The target was homogentisate 1,2-dioxygenase from Acetobacteraceae.

Target sequence: MARVKQFLRLTALFACAGFYPVGTGWAAEHTAQCTQHPAPALPPALAPWTSPTPVSAATQPDGLNVALLTVGKAAQVTLHPTTDIQYSVRPEAPGGKVSSGGLLAFDTPDAGTYRVMLSGRAWLDVIAQGKVTDSTHHQHGPACSGIGKMVDFTLPAGRQTIQISGSGTPTLEVMVIKVQ

Starting nanobody, numbered sequentially along the chain: QVQLQESGGGLVQAGGSLRLSCAASERLFIGSSMGWFRQGPGKEREFAAAIDFLFNQTYYADSVKGRFTISRDNDKNTVYLQMNSLKPDDTAVYYCAARRLIDMDTIRERDKYDYWGQGTQVTVSS

Predicted starting complex, target first:
Amino acid sequence: MARVKQFLRLTALFACAGFYPVGTGWAAEHTAQCTQHPAPALPPALAPWTSPTPVSAATQPDGLNVALLTVGKAAQVTLHPTTDIQYSVRPEAPGGKVSSGGLLAFDTPDAGTYRVMLSGRAWLDVIAQGKVTDSTHHQHGPACSGIGKMVDFTLPAGRQTIQISGSGTPTLEVMVIKVQ
Amino acid sequence: QVQLQESGGGLVQAGGSLRLSCAASERLFIGSSMGWFRQGPGKEREFAAAIDFLFNQTYYADSVKGRFTISRDNDKNTVYLQMNSLKPDDTAVYYCAARRLIDMDTIRERDKYDYWGQGTQVTVSS
């Protein structure tokens, strides 16, 4: 069950490559400069997306106490070379030697469905209670929103770990929101 | 369980305007969407418009683009459909629908919506 859904998240790289879907104008995301498309107006709950604060991802689980995200706030995450990272659970898509990644933590005050939003492409694993949690859904963000990927997880209350792997960029904007 | 109540339907002459309202019995989470589907005589229920709550993006069927505007009032748990330049082909029962967890790729798909209103009749005379 969980590994099958993680395999589908590996195909999220395939879904990102599926920015070439037939019959949509979304292939033009690569041809239309986003200076020609106004950014979508964000509701108050997403206003923090435009004002991220710096967070350095941990390179190993021992560093998670200082690599914290706050649900409802956006972070500009500094990632690290994949070769420097000691993940607590082997990522499904660990990335190549020229990729970046890291570990982060966040607290969920209540059980529910949480959406993790990323500015770019990367593999995302969430660990709850020591186990990798199945994603329940994934999708691209709206064109020109600055959000490249969104992944949903049903999580208990408590401290959760996010593992980011396979990023082609050394920084990544990240925001977690409760959607259910 | 969420209950949806439509209002604002009626009879209008071609070229006229109507504004439909749909009130939800409780606030939906930010990951939700609401929309309008319509069923004309002898036709299947088809997508007309939707708004996602996370990005406030609006989506329209090609047949209503430029004439219909969907909006919401978060304080009143209500979405609206402003229908301008109405045509006889717009005659239908209009159903409000809500979806707990949006997927932008499937926002037009009727079978993905979790809650439905009873419908309100709109009749556009020649």

All structures and binding effects described here were predicted by computation, not measured.

With leucine in place of Gln57 in the nanobody's CDR2, predicted affinity rose. Glutamine had rested against the target's Pro142, and leucine kept that contact while also reaching Pro40. Proline rings offer a largely nonpolar surface, which probably suited a hydrocarbon side chain better than an amide. This mutant became the parent sequence.

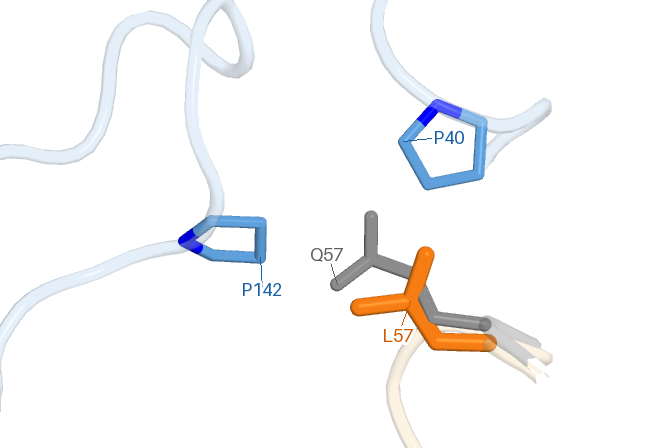
Leucine (orange) in place of Gln57 (gray), with the target's Pro40 and Pro142 (blue). In every panel, a dashed line is a polar contact in that particular model; the text counts only contacts that most of the models share.

Valine in place of Phe55, also in CDR2, was predicted to be severely damaging. The phenyl ring had lain against a hydrophobic patch formed by the target's Leu42, Leu46, Pro142, Ile147 and Met150, and the mutant could not be placed reliably on the target. Valine, though nonpolar, was presumably too short to span the patch.

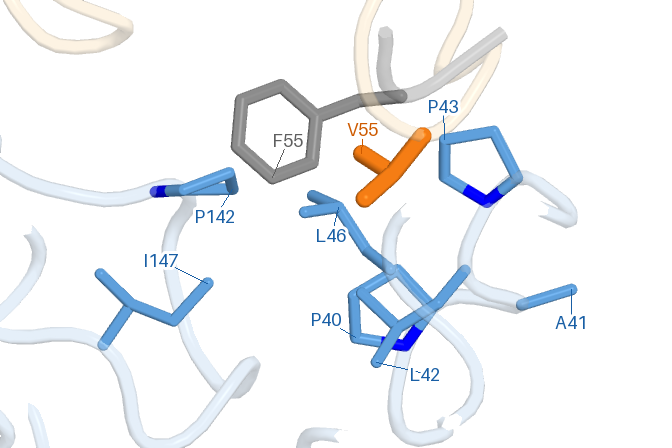
Valine in place of Phe55, near target residues including Leu42, Leu46, Pro142 and Ile147.

Isoleucine in place of Met104 in CDR3 was predicted to be tolerated. It preserved the backbone hydrogen bond to the target's Gln139 and the packing against Gly141 and Pro142, and added contact with His140. Nearby, the binder's Asp103 met Gln139 and its Asp105 formed hydrogen bonds to His140. These additions brought no clear gain, and methionine stayed.

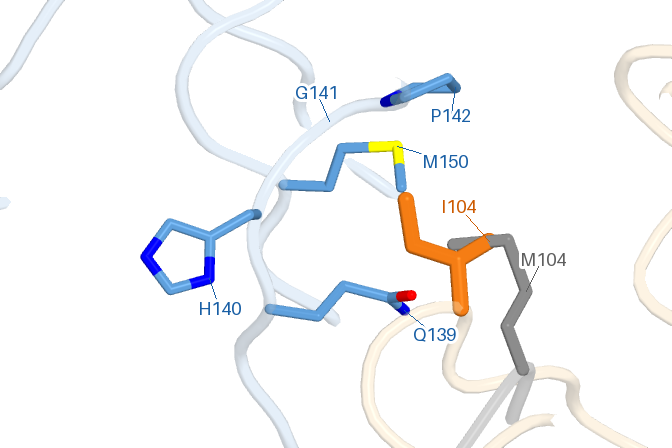
Isoleucine in place of Met104, with target residues Gln139 to Pro142 and Met150.

The mutant with tryptophan in place of Ile30 in CDR1 was expected to be a far weaker binder. Isoleucine had only grazed the target's Ala45, Lys178 and Val179, yet tryptophan left the complex without a dependable model. The bulky indole may have crowded the interface or disturbed the loop.

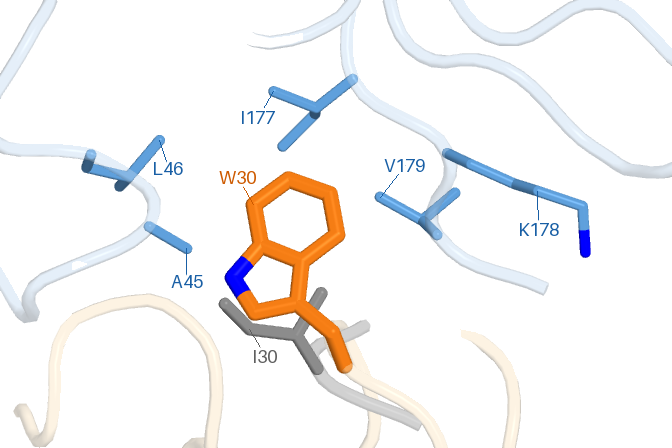
Tryptophan in place of Ile30, overlaid on the parent's pose near the target's Ala45, Leu46 and Ile177 to Val179.

Leucine in place of Phe53 in CDR2 caused a steep fall in predicted affinity. No convincing binding mode emerged, although phenylalanine had merely brushed the target's Pro43. So faint a contact did not explain the loss. The ring may instead have supported the loop that presented the binder's Leu54 and Phe55.

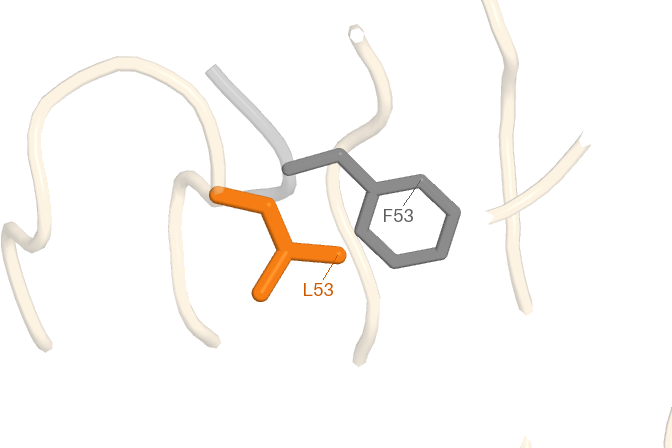
Leucine in place of Phe53, with no target residue close enough to be drawn.

With serine in place of Ile30, the nanobody was predicted to bind much more weakly. Isoleucine's light contacts with the target's Ala45, Lys178 and Val179 again gave way to an uncertain complex. Since a small polar residue fared as poorly as a large aromatic one, this position appeared to need a nonpolar side chain of intermediate size, perhaps to hold CDR1 in shape.

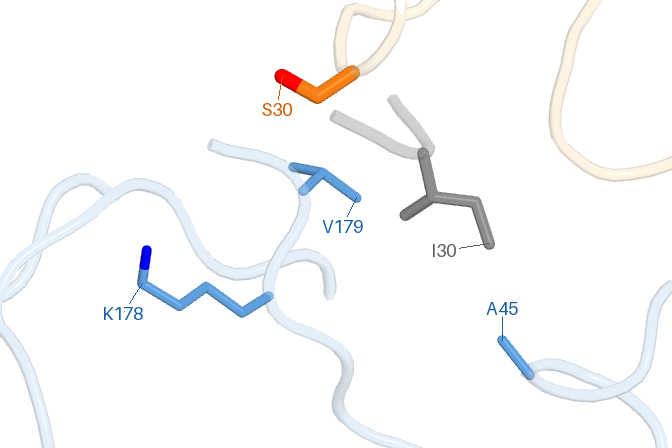
Serine in place of Ile30, overlaid on the parent's pose beside the target's Ala45, Lys178 and Val179.

Leucine in place of Ser32 in CDR1 was predicted to be damaging. Serine had formed a hydrogen bond with Gln180, the last residue of the target sequence, whereas leucine found no lasting partner. The binder's Ile30 settled against Ala45, but its Phe29 lost contact with Gln180 and its Leu101 with Val179, suggesting a looser hold on the target's final strand.

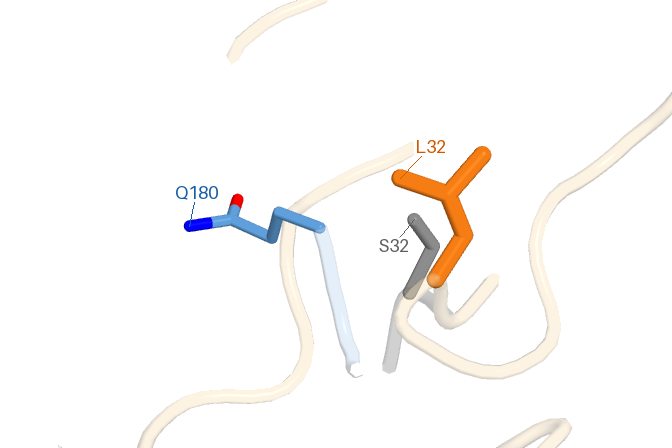
Leucine in place of Ser32, beside the target's Gln180.

Tyrosine in place of Ser32 left predicted affinity about the same. It too gave up the hydrogen bond, remaining only lightly in touch with the target's Gln180, while the binder's Leu101 moved from Val179 to His137. The bond was thus apparently dispensable, and its loss alone could not account for the result with leucine. Serine was retained.

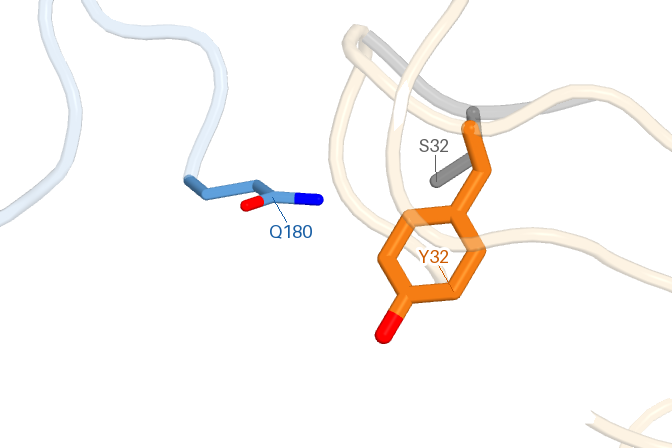
Tyrosine in place of Ser32, beside the target's Gln180.

The mutant with methionine in place of Leu101 in CDR3 was expected to be a weaker binder. Leucine had packed against the target's Val179, and methionine extended to Thr113 and Gln180 as well. The added neighbors were polar, and may have offered too little to repay the cost of ordering a more flexible side chain.

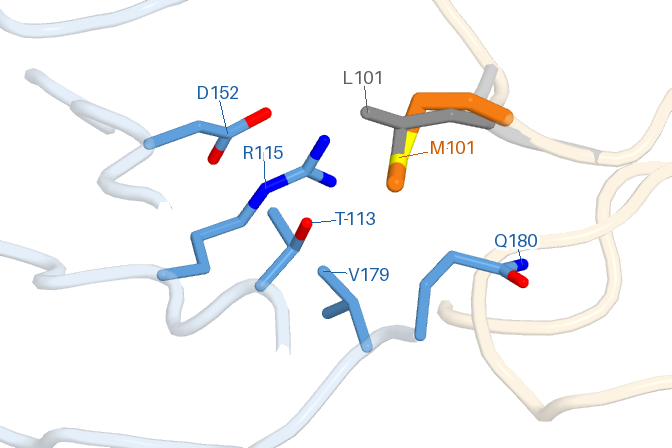
Methionine in place of Leu101, near target residues including Thr113, Val179 and Gln180.

Proline in place of Ile102 in CDR3 was predicted to be tolerated. The isoleucine backbone had made hydrogen bonds with the target's Arg115 and Gln139, while proline, which lacks a backbone NH, only skimmed Gln139. Either those bonds contributed little or a stiffer loop made up for them. The parent sequence was unchanged.

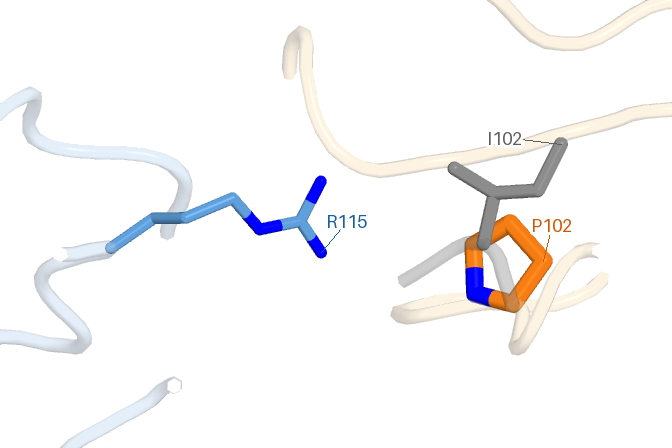
Proline in place of Ile102, beside the target's Arg115.

Predicted affinity fell sharply with asparagine in place of Phe55. The ring's packing against the target's Leu42, Leu46, Pro142, Ile147 and Met150 was not succeeded by any well-defined arrangement. Asparagine and valine differ in polarity but are both small, so their shared outcome pointed to a need for a broad hydrophobic surface.

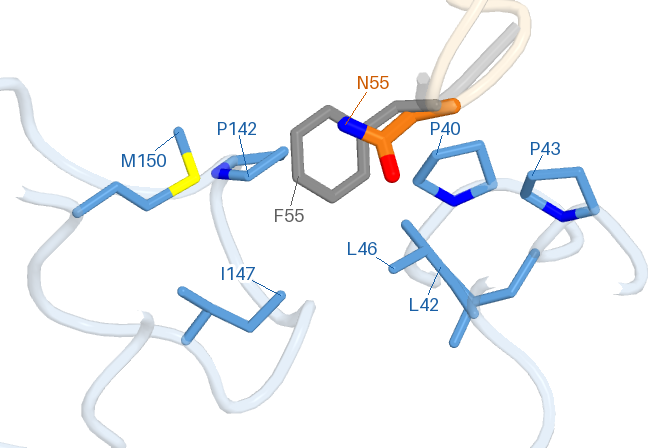
Asparagine in place of Phe55, overlaid on the parent's pose near target residues including Leu46, Pro142, Ile147 and Met150.

Tyrosine in place of Phe29 in CDR1 made little difference to predicted binding. Both rings lay against the target's Val179 and Gln180, so the added hydroxyl seemed to be accommodated without being used. Phenylalanine remained in the parent sequence.

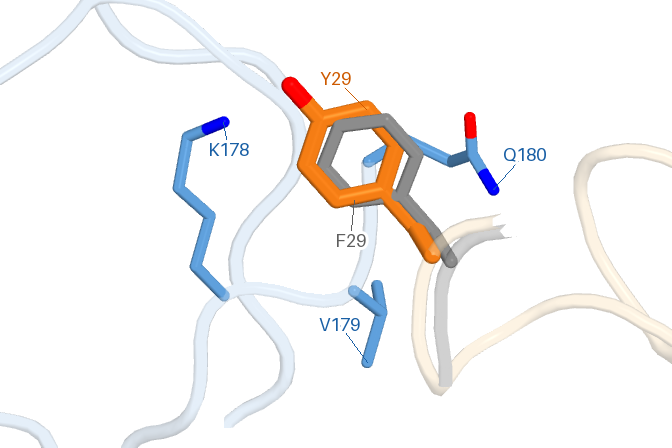
Tyrosine in place of Phe29, with the target's Lys178, Val179 and Gln180.

With histidine in place of Leu54 in CDR2, the nanobody was predicted to bind far more weakly. Leucine had nestled against the target's helical Leu46 and against Ile177 on a strand, and the mutant had no trustworthy bound structure. A rigid, polar imidazole was probably a poor match for these aliphatic side chains.

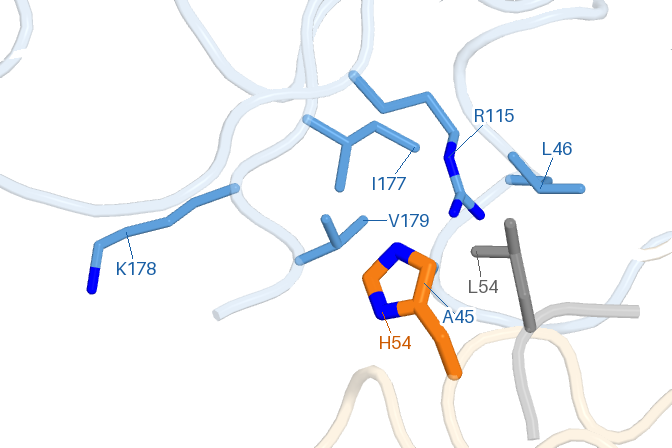
Histidine in place of Leu54, near target residues including Leu46, Arg115 and Ile177.

Arginine in place of Met104 lowered predicted affinity. It retained the backbone hydrogen bond to the target's Gln139 and the contact with Pro142, but exchanged packing on Gly141 for hydrogen bonds to the backbone of His140 and Gly141. These may not have repaid the cost of drawing a charged group out of water at a site where nonpolar methionine and isoleucine both fitted.

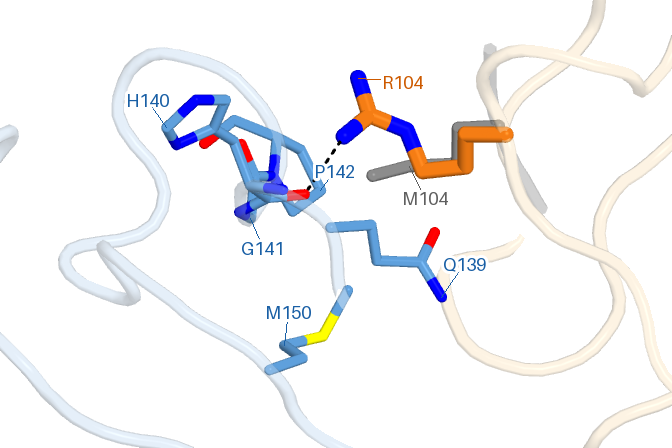
Arginine in place of Met104, with target residues Gln139 to Pro142 and Met150.

The mutant with phenylalanine in place of Ile102 was expected to be a much stronger binder. Its backbone kept the hydrogen bond to the target's Gln139 and lost the one to Arg115, and no new packing appeared. The contacts therefore did not explain the gain, which may have come from an effect on the shape of CDR3. Phe102 joined Leu57 in the parent sequence.

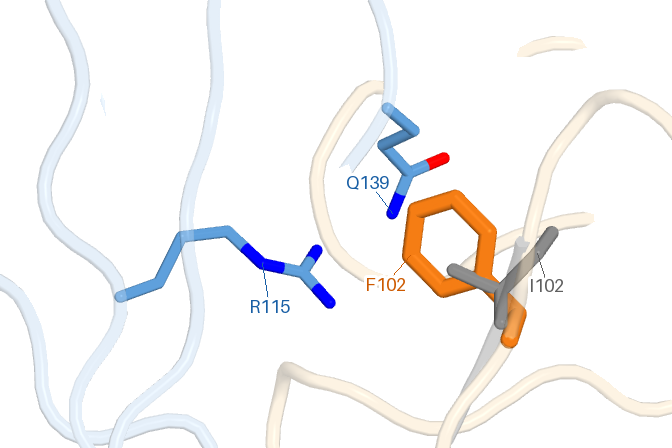
Phenylalanine in place of Ile102, with the target's Arg115 and Gln139.

Methionine in place of Leu54 was predicted to be tolerated. In the updated parent sequence leucine packed against the target's Leu46, and methionine did likewise while also reaching Arg115 and Met117. Set beside the result with histidine, this suggested that nonpolar character mattered more than exact shape. The longer reach brought no evident benefit, and leucine stayed.

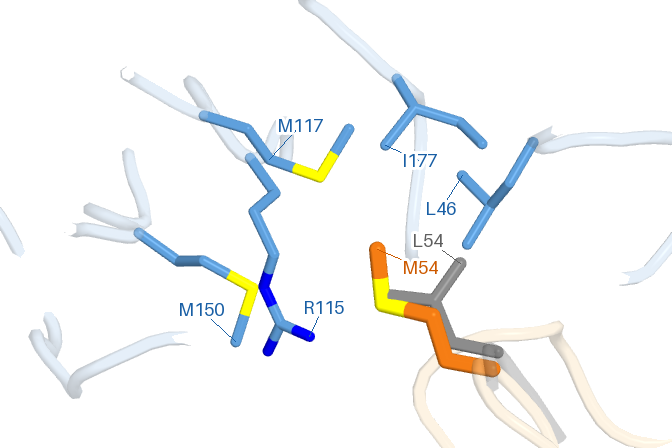
Methionine in place of Leu54, near target residues including Leu46, Arg115 and Met117.

Isoleucine in place of Met104, now alongside Phe102, was predicted to be advantageous. As before, it added the target's His140 to the contacts with Gly141 and Pro142 and preserved the backbone bond to Gln139. This time the binder's Asn56 also came to rest against the target's Pro43. The replacement had been neutral beside Ile102, so its value seemed to depend on the surrounding loop. It was carried forward.

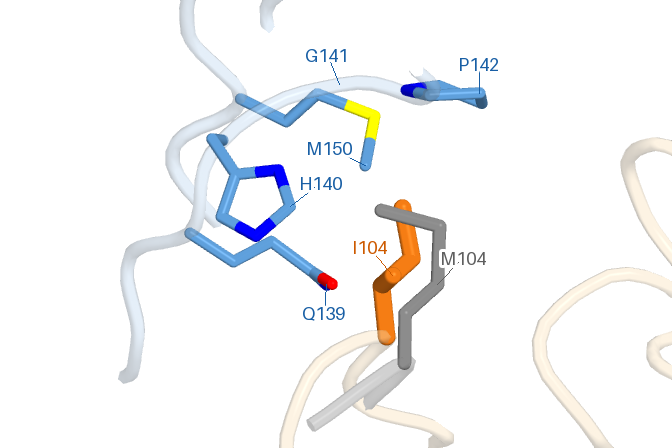
Isoleucine in place of Met104 in the Phe102 background, with target residues Gln139 to Pro142 and Met150.

With tyrosine in place of Arg100 in CDR3, the nanobody was predicted to bind more weakly. Arginine had scarcely met the target's Gln180, whereas tyrosine packed against it and formed hydrogen bonds through both backbone and side chain. Meanwhile, the binder's Asn56 lost contact with Pro43. The local gains may have come at the expense of fit elsewhere, or arginine's charge may have been useful.

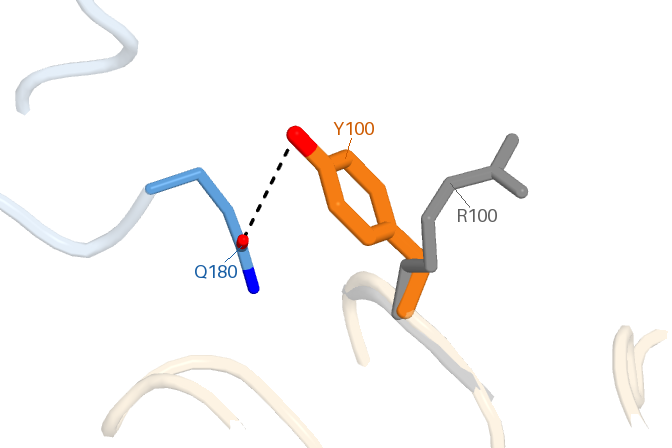
Tyrosine in place of Arg100, beside the target's Gln180.

The best design overall combined leucine in place of Gln57, phenylalanine in place of Ile102 and isoleucine in place of Met104. It was predicted to bind far more tightly than the starting nanobody, with a confidently modelled interface.

Final sequence: QVQLQESGGGLVQAGGSLRLSCAASERLFIGSSMGWFRQGPGKEREFAAAIDFLFNLTYYADSVKGRFTISRDNDKNTVYLQMNSLKPDDTAVYYCAARRLFDIDTIRERDKYDYWGQGTQVTVSS

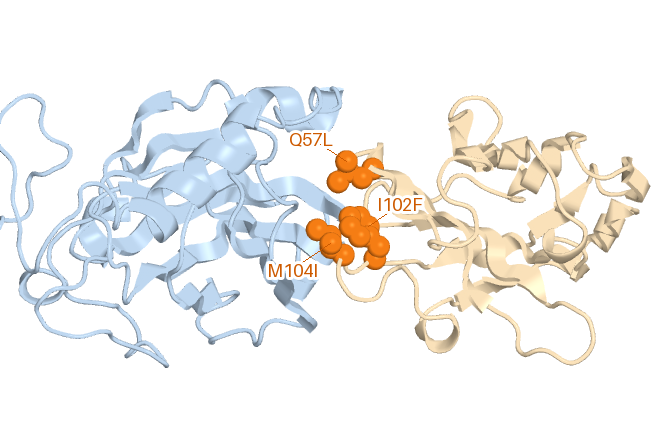
The final complex, with the target in pale blue, the binder in pale orange and the side chains that differ from the start as orange spheres.

The predictions favored a binder with a hydrophobic CDR2: a large aromatic ring at position 55 against the target's Leu46, Pro142, Ile147 and Met150, leucine or methionine at 54 against Leu46, and leucine at 57 against Pro142. In CDR3 they favored phenylalanine at 102 together with isoleucine at 104, both hydrogen-bonded through their backbones to the target's Gln139. The binder's Asp103 and Asp105, which were never varied, bonded to His137 and His140. The target's terminal Val179 and Gln180 were held by an aromatic residue at binder position 29, isoleucine at 30, the backbone of Gly31 and leucine at 101.

The predictions disfavored small side chains at binder position 55, histidine at 54, arginine at 104, leucine at 32, methionine at 101 and tyrosine at 100. They also favored preserving the binder's Ile30 and Phe53, whose replacement was very costly despite their modest contacts. Extra contacts or hydrogen bonds alone were no assurance of tighter predicted binding.